# Shaping a nanobody against the thioester hydrolase YbgC

We begin with a nanobody of 116 residues that has no reliably predicted place to sit on its target, the acyl-CoA thioester hydrolase YbgC from Planctomycetota. Every structure and binding outcome here is computed rather than measured.

The target: MITKYEMHIRVRYQETDAQARVHHANYITYFEVVRTEMLRELGFSYREMEESGLFLVVAEAECKYKAPAVFDDLLCVSVETTRAKGVRIENRYEVRRDDEIIATGRTLLACVDKAGKPRPIPKRLCPPE

The starting nanobody: EVQLVESGGGLVQAGGSLGLSCSASGLDFRLNFLGWYRQAPGKQREFVARISVRGRTRYADTVKGRFTISRDNAKNTVYLQMNSLKPEDTAVYYCSSVEDGGREYWGQGTLVTVSS

Backbone model:
Amino acid sequence: MITKYEMHIRVRYQETDAQARVHHANYITYFEVVRTEMLRELGFSYREMEESGLFLVVAEAECKYKAPAVFDDLLCVSVETTRAKGVRIENRYEVRRDDEIIATGRTLLACVDKAGKPRPIPKRLCPPE
Amino acid sequence: EVQLVESGGGLVQAGGSLGLSCSASGLDFRLNFLGWYRQAPGKQREFVARISVRGRTRYADTVKGRFTISRDNAKNTVYLQMNSLKPEDTAVYYCSSVEDGGREYWGQGTLVTVSS
Repeated sequence: MITKYEMHIRVRYQETDAQARVHHANYITYFEVVRTEMLRELGFSYREMEESGLFLVVAEAECKYKAPAVFDDLLCVSVETTRAKGVRIENRYEVRRDDEIIATGRTLLACVDKAGKPRPIPKRLCPPE
Repeated sequence: EVQLVESGGGLVQAGGSLGLSCSASGLDFRLNFLGWYRQAPGKQREFVARISVRGRTRYADTVKGRFTISRDNAKNTVYLQMNSLKPEDTAVYYCSSVEDGGREYWGQGTLVTVSS
């Protein structure tokens, strides 16, 4: 089972602010992109999950900014699932430019039904003990 | 199938120069970031140089001013010119190719040995 994943993202001009640096909010988007791609690599279907009435929602998101990134930088964005048990998934993230750390982060996802009630995460998302 | 093949490694005296090249088959370099990394015995692989699709270069501090990365898209080849070599530059050198949103591909490596 995949619990770690990384991908490369080229910074686009629209992701930068007036000082030509990646706006702090875009790092949260990079985290979403990399975790979504990790789940695709697992063969996980969000569509099937949602059709069964289950949803993954972000309960917490944290980002620590270490260095700026600029237009046309090639960023390596990585994710690791550190806990996937019960109704919650915890992921940690790292954004690097080559060997330089640009940002680190964490998200806590919750599995809920349409009414927002916590539900157990699908077994395929739980790493074996 | 994608294959990246480095060449040009060998033994060189400290202060000398060596040119590395890396050619690809099954992959078109024109749209990719290209890079060189190295791994010394007992150490982790470390960044050396990168060249963007448009030709912008970046270098590790330890090689700035001594190494030059370049690309020839017509030959589907990336180069690393290494000057003023030091024993600390001894390593297996790997080329890499990366697409935006895509995978990173690696060569098999070429050994560079710098004797004092």

Residues are numbered sequentially along each chain, not by an antibody scheme. Each round mutates the current lead, and mutations carry forward only when the variant beats it.

## 1. Positions 33 and 100

We try tryptophan in place of Phe33 in the binder's CDR1 loop, and asparagine in place of Asp100 in CDR3. Neither original residue has dependable contacts. Predicted affinity falls. The variant also lacks a settled position, so contacts cannot tell us why.

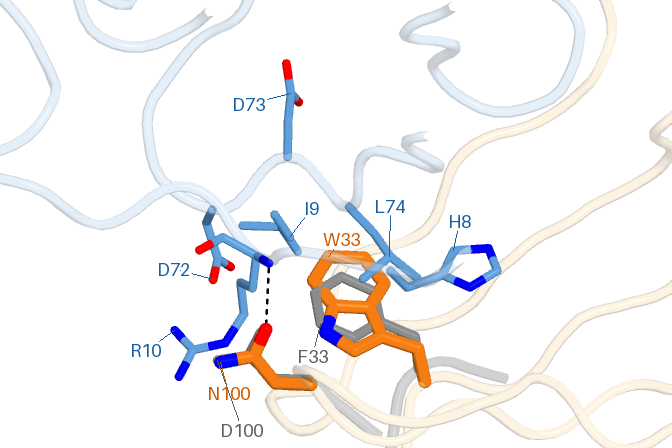
Tryptophan in place of Phe33 and asparagine in place of Asp100 near target Arg10 and Leu74, with old side chains gray, new ones orange and target residues blue. Here and below, any dashes link polar atoms that lie close in one sampled model; the text counts only contacts that most of the models share.

## 2. Position 100

Next comes tryptophan in place of the binder's Asp100, whose partners are still undefined. The modelled interaction gets weaker. A small acid has become a bulky aromatic, but there is no trustworthy interface to interpret.

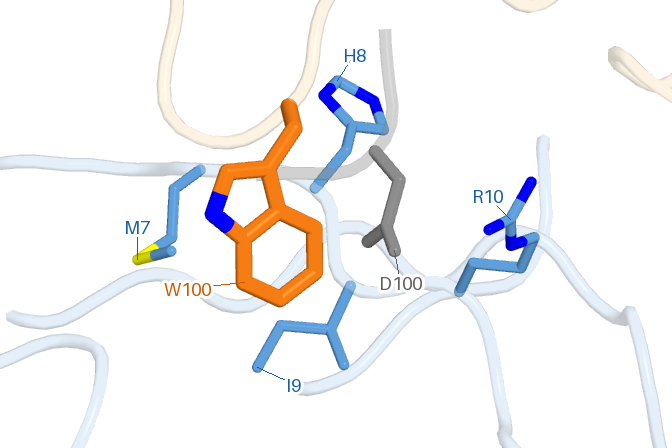
Tryptophan in place of Asp100, beside target Met7 through Arg10.

## 3. Positions 28 and 99

Now the binder gets threonine in place of Asp28 in CDR1 and glutamine in place of Glu99 in CDR3, removing two acids without assignable contacts. Computed binding goes up, and this becomes the current lead.

A credible pose appears, although Thr28 makes no consistent contact and Gln99 only grazes target His8. Shedding negative charge may help near an acidic patch of the target, but we cannot credit either mutation alone.

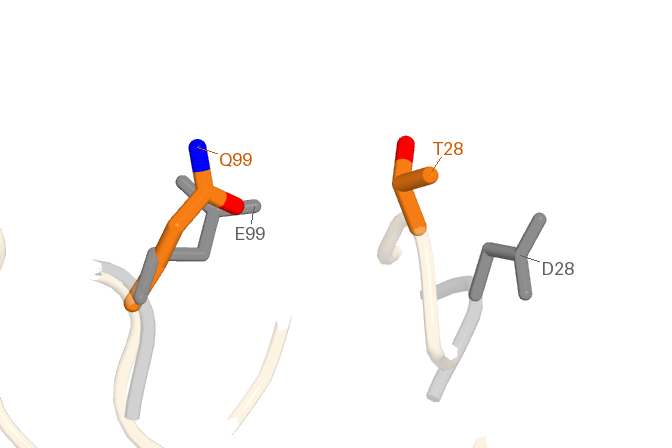
Threonine in place of Asp28 and glutamine in place of Glu99, with no target residue near enough to draw.

## 4. Positions 99 and 104

In CDR3, Gln99 brushes target His8 and Glu104 rests against it. We try isoleucine in place of Gln99 and serine in place of Glu104. Predicted affinity falls sharply, and the pose becomes uncertain. Serine may be too short to reach the histidine, or branched isoleucine may disturb the loop.

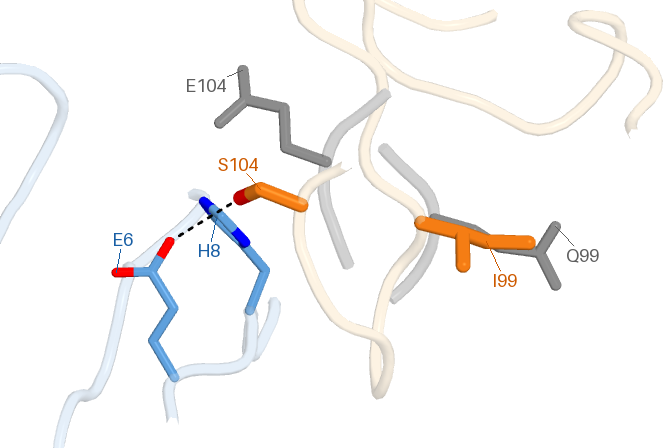
Isoleucine in place of Gln99 and serine in place of Glu104, with target Glu6 and His8.

## 5. Positions 54 and 58

CDR2 receives lysine in place of Arg54 and isoleucine in place of Arg58. Arg54 lies near target Arg10, another positive charge. Arg58 leans on the likewise positive target Arg97 and forms a salt bridge with target Asp98.

The variant is far inferior by the score and has no reliable placement. Losing the salt bridge may outweigh any relief from repulsion, though the lysine could also contribute.

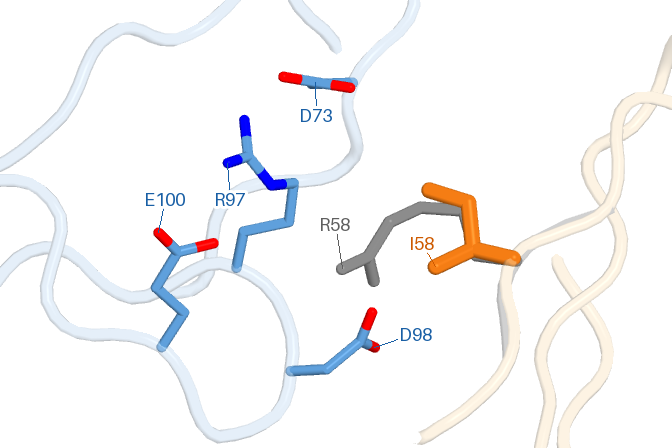
Isoleucine in place of Arg58, overlaid on the earlier pose near target Arg97 and Asp98.

## 6. Position 102

The binder's Gly102 hydrogen-bonds with target His8, backbone to backbone. With serine in place of Gly102, computed binding is about level, so the current lead stays. The serine's backbone bonds to the histidine's side chain instead, and binder Arg50 loses contact with target Leu74. A small side chain seems tolerable here.

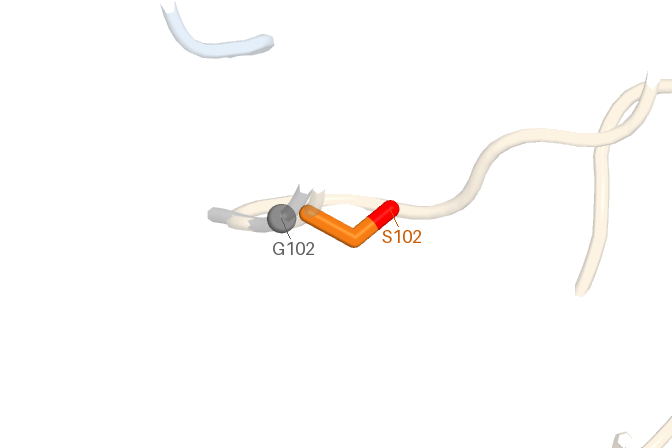
Serine in place of Gly102, with no target residue close enough to show.

## 7. Position 100

Binder Asp100 now lies against target Arg10 and hydrogen-bonds to its backbone. What does asparagine in place of Asp100 do on its own? The modelled interaction gets much weaker, and no convincing pose remains. Asparagine keeps nearly the same shape, so the negative charge probably matters, both for accepting that bond and for complementing the arginine.

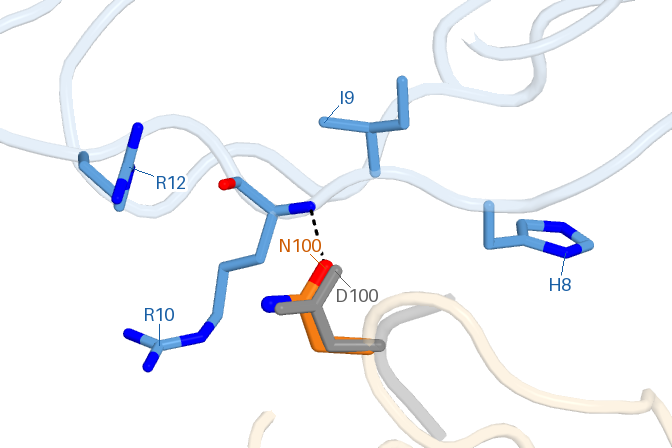
Asparagine in place of Asp100, near target His8, Ile9, Arg10 and Arg12.

## 8. Position 98

We try alanine in place of Val98, a CDR3 residue that presses against target His8. Predicted affinity rises, and alanine joins the current lead. It still touches the histidine, while binder Arg50 parts from target Leu74. These contacts don't explain the gain; perhaps the smaller side chain lets the loop settle more comfortably.

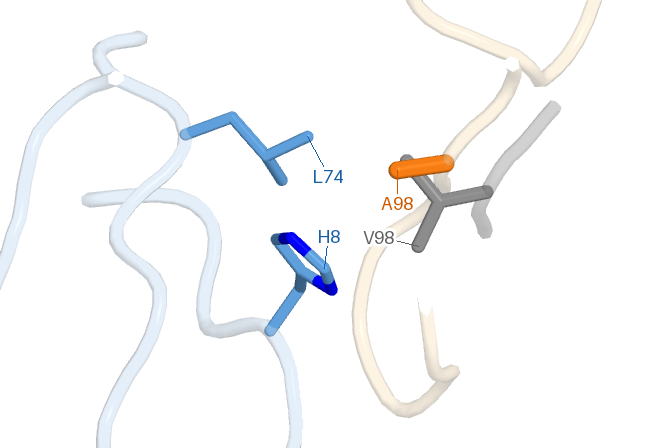
Alanine in place of Val98, with target His8 and Leu74.

## 9. Positions 54 and 100

Here the binder takes leucine in place of Arg54 and histidine in place of Asp100. Both originals face target Arg10, the arginine as a nearby like charge and the aspartate through packing and a bond to its backbone. Computed binding goes down.

Leu54 and binder Phe33 now touch target Asp72, while His100 keeps the backbone bond and meets target Ile9. The added contacts may not repay the lost negative charge, though the two mutations cannot be separated.

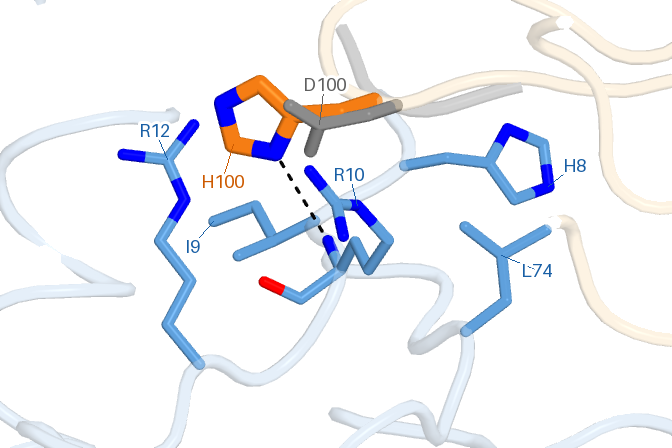
Histidine in place of Asp100, among target His8, Ile9 and Arg10.

## 10. Position 53

Val53 in CDR2 only skims target Arg10. With aspartate in place of Val53, the modelled interaction gets stronger, and we keep the mutation. Asp53 forms a salt bridge with that arginine, the likely source of the gain. Elsewhere, binder Arg58 gains a salt bridge to target Glu100, and binder Glu104 a hydrogen bond to target His8.

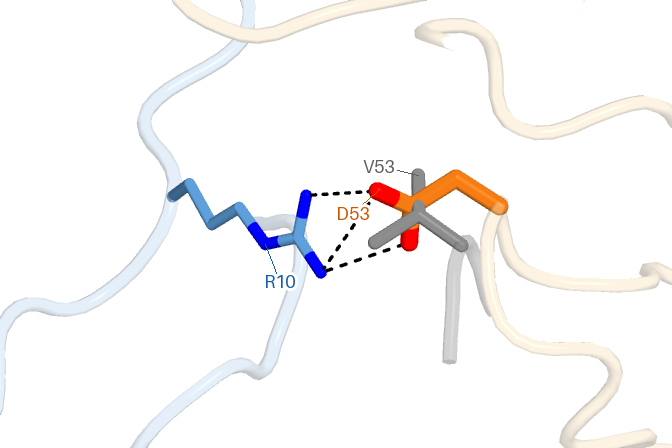
Aspartate in place of Val53, beside target Arg10.

## 11. Positions 102 and 104

CDR3 takes alanine in place of Gly102 and leucine in place of Glu104. The glycine's backbone bonds to both the backbone and side chain of target His8, which the glutamate also touches and hydrogen-bonds.

Predicted affinity falls steeply, leaving no dependable pose. Leucine cannot make the glutamate's hydrogen bond, a plausible cause, but alanine may share the blame.

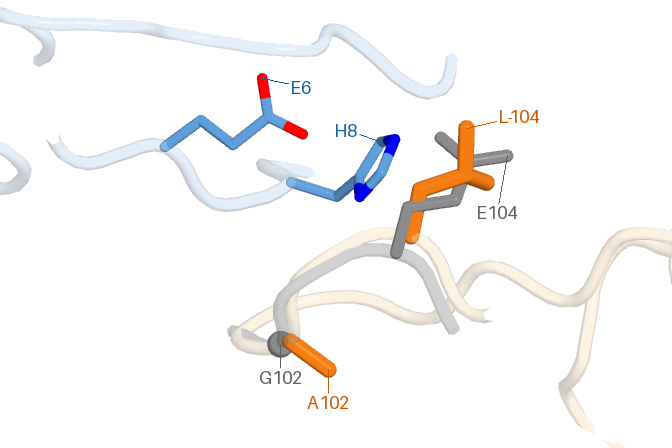
Alanine in place of Gly102 and leucine in place of Glu104, with target Glu6 and His8.

## 12. Position 33

Binder Phe33 rests on target Arg10 and Leu74. Tyrosine in place of Phe33 leaves computed binding essentially unchanged, so phenylalanine stays. The ring keeps its partners and the new hydroxyl bonds to the backbone of target Asp72, but binder Arg58 loses its bridge to target Glu100. Gain and loss may cancel.

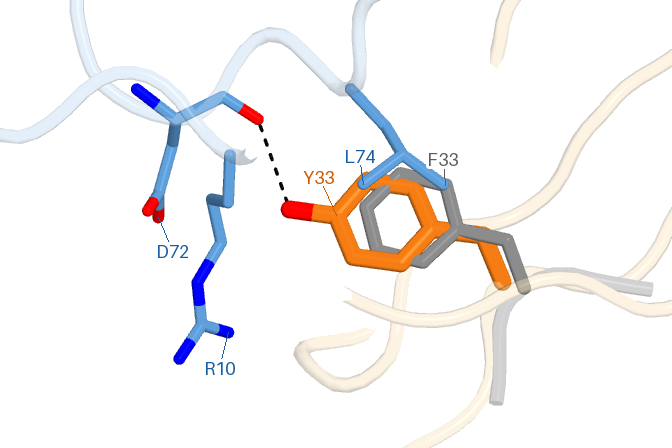
Tyrosine in place of Phe33, with target Arg10, Asp72 and Leu74.

## 13. Position 101

We try serine in place of Gly101, a CDR3 residue whose backbone pairs with that of target His8. By the score this is far inferior, and the binder's placement becomes unclear. The pairing may need a backbone shape, or a close approach, that glycine allows most easily.

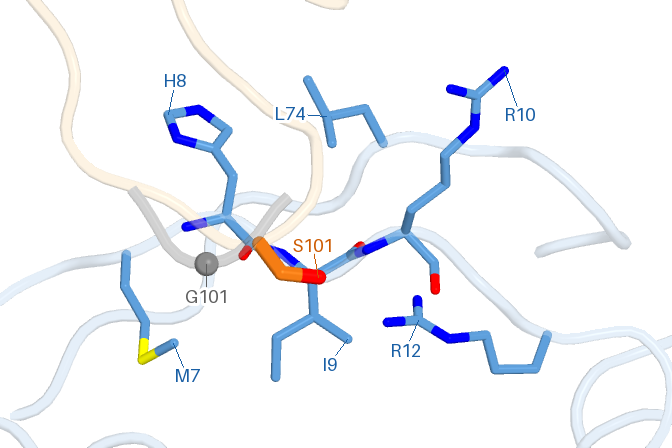
Serine in place of Gly101, overlaid on the earlier pose beside target Met7 through Arg10.

## 14. Position 102

Next is threonine in place of the binder's Gly102, whose backbone holds target His8 through hydrogen bonds. Computed binding goes down a long way, with no credible pose. Since serine was tolerated, threonine's branched side chain may crowd or reshape the loop.

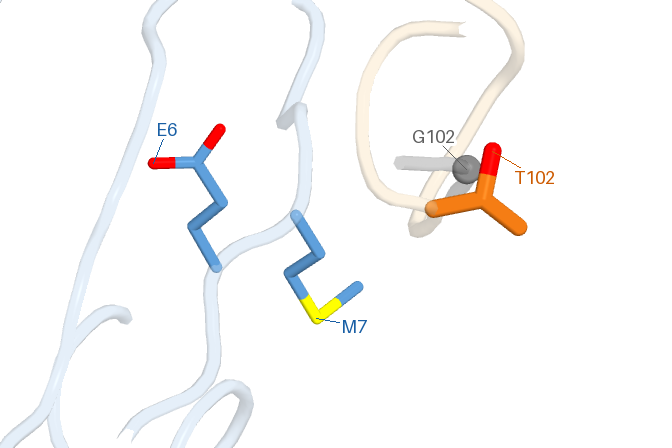
Threonine in place of Gly102, near target Glu6 and Met7.

## 15. Positions 99 and 102

The binder receives arginine in place of Gln99, which lightly touches target His8 and Leu74, and serine in place of Gly102, whose backbone bonds to that histidine. Predicted affinity rises, and both mutations are kept.

Arg99 makes the same faint contacts, and Ser102 preserves the glycine's bonds. Binder Arg56 loses a hydrogen bond to the backbone of target Asp72, and binder Arg58 its bridge to target Glu100, so contacts leave the gain unexplained. Serine alone was neutral, which hints at the arginine, but that test used an earlier lead.

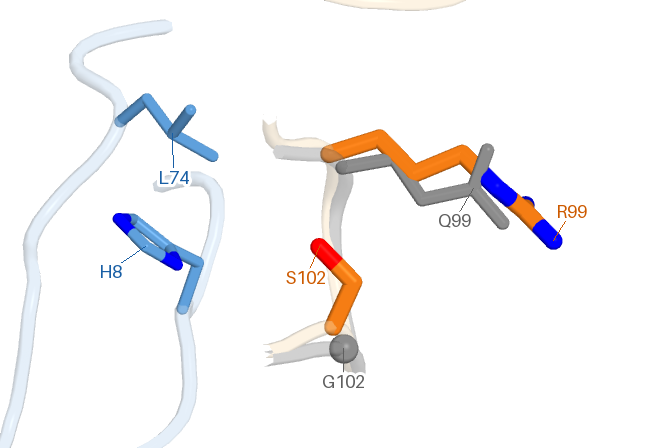
Arginine in place of Gln99 and serine in place of Gly102, with target His8 and Leu74.

## What this target wants

The best design comes from round 15 and carries Thr28, Asp53, Ala98, Arg99 and Ser102. It is far superior to the start by the score, with moderate confidence in its predicted interface.

Its sequence: EVQLVESGGGLVQAGGSLGLSCSASGLTFRLNFLGWYRQAPGKQREFVARISDRGRTRYADTVKGRFTISRDNAKNTVYLQMNSLKPEDTAVYYCSSARDGSREYWGQGTLVTVSS

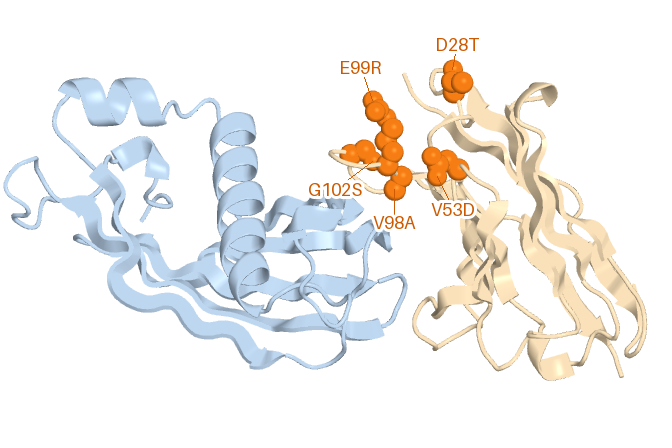
The whole final complex, with the target pale blue, the binder pale orange and side chains that differ from the start as orange spheres.

The predictions favor a CDR3 that pairs its backbone with the target strand at His8. On the binder, that means glycine at 101 and glycine or serine at 102, flanked by a small alanine at 98 and a hydrogen-bonding glutamate at 104.

They also favor complementary charge. Target Arg10 is best met by aspartates at binder positions 53 and 100, with phenylalanine or tyrosine at 33 lying across it and target Leu74. In the target's acidic loop, Asp98 forms salt bridges with binder Arg50 and Arg58, while the binder's framework Phe47 rests against target Asp98 and Asp99.

The predictions argue against removing the binder's charge at 100, adding a side chain at 101 or placing a branched one at 102. Replacing binder Arg58 or Glu104 also looks risky, although that evidence comes only from paired mutations.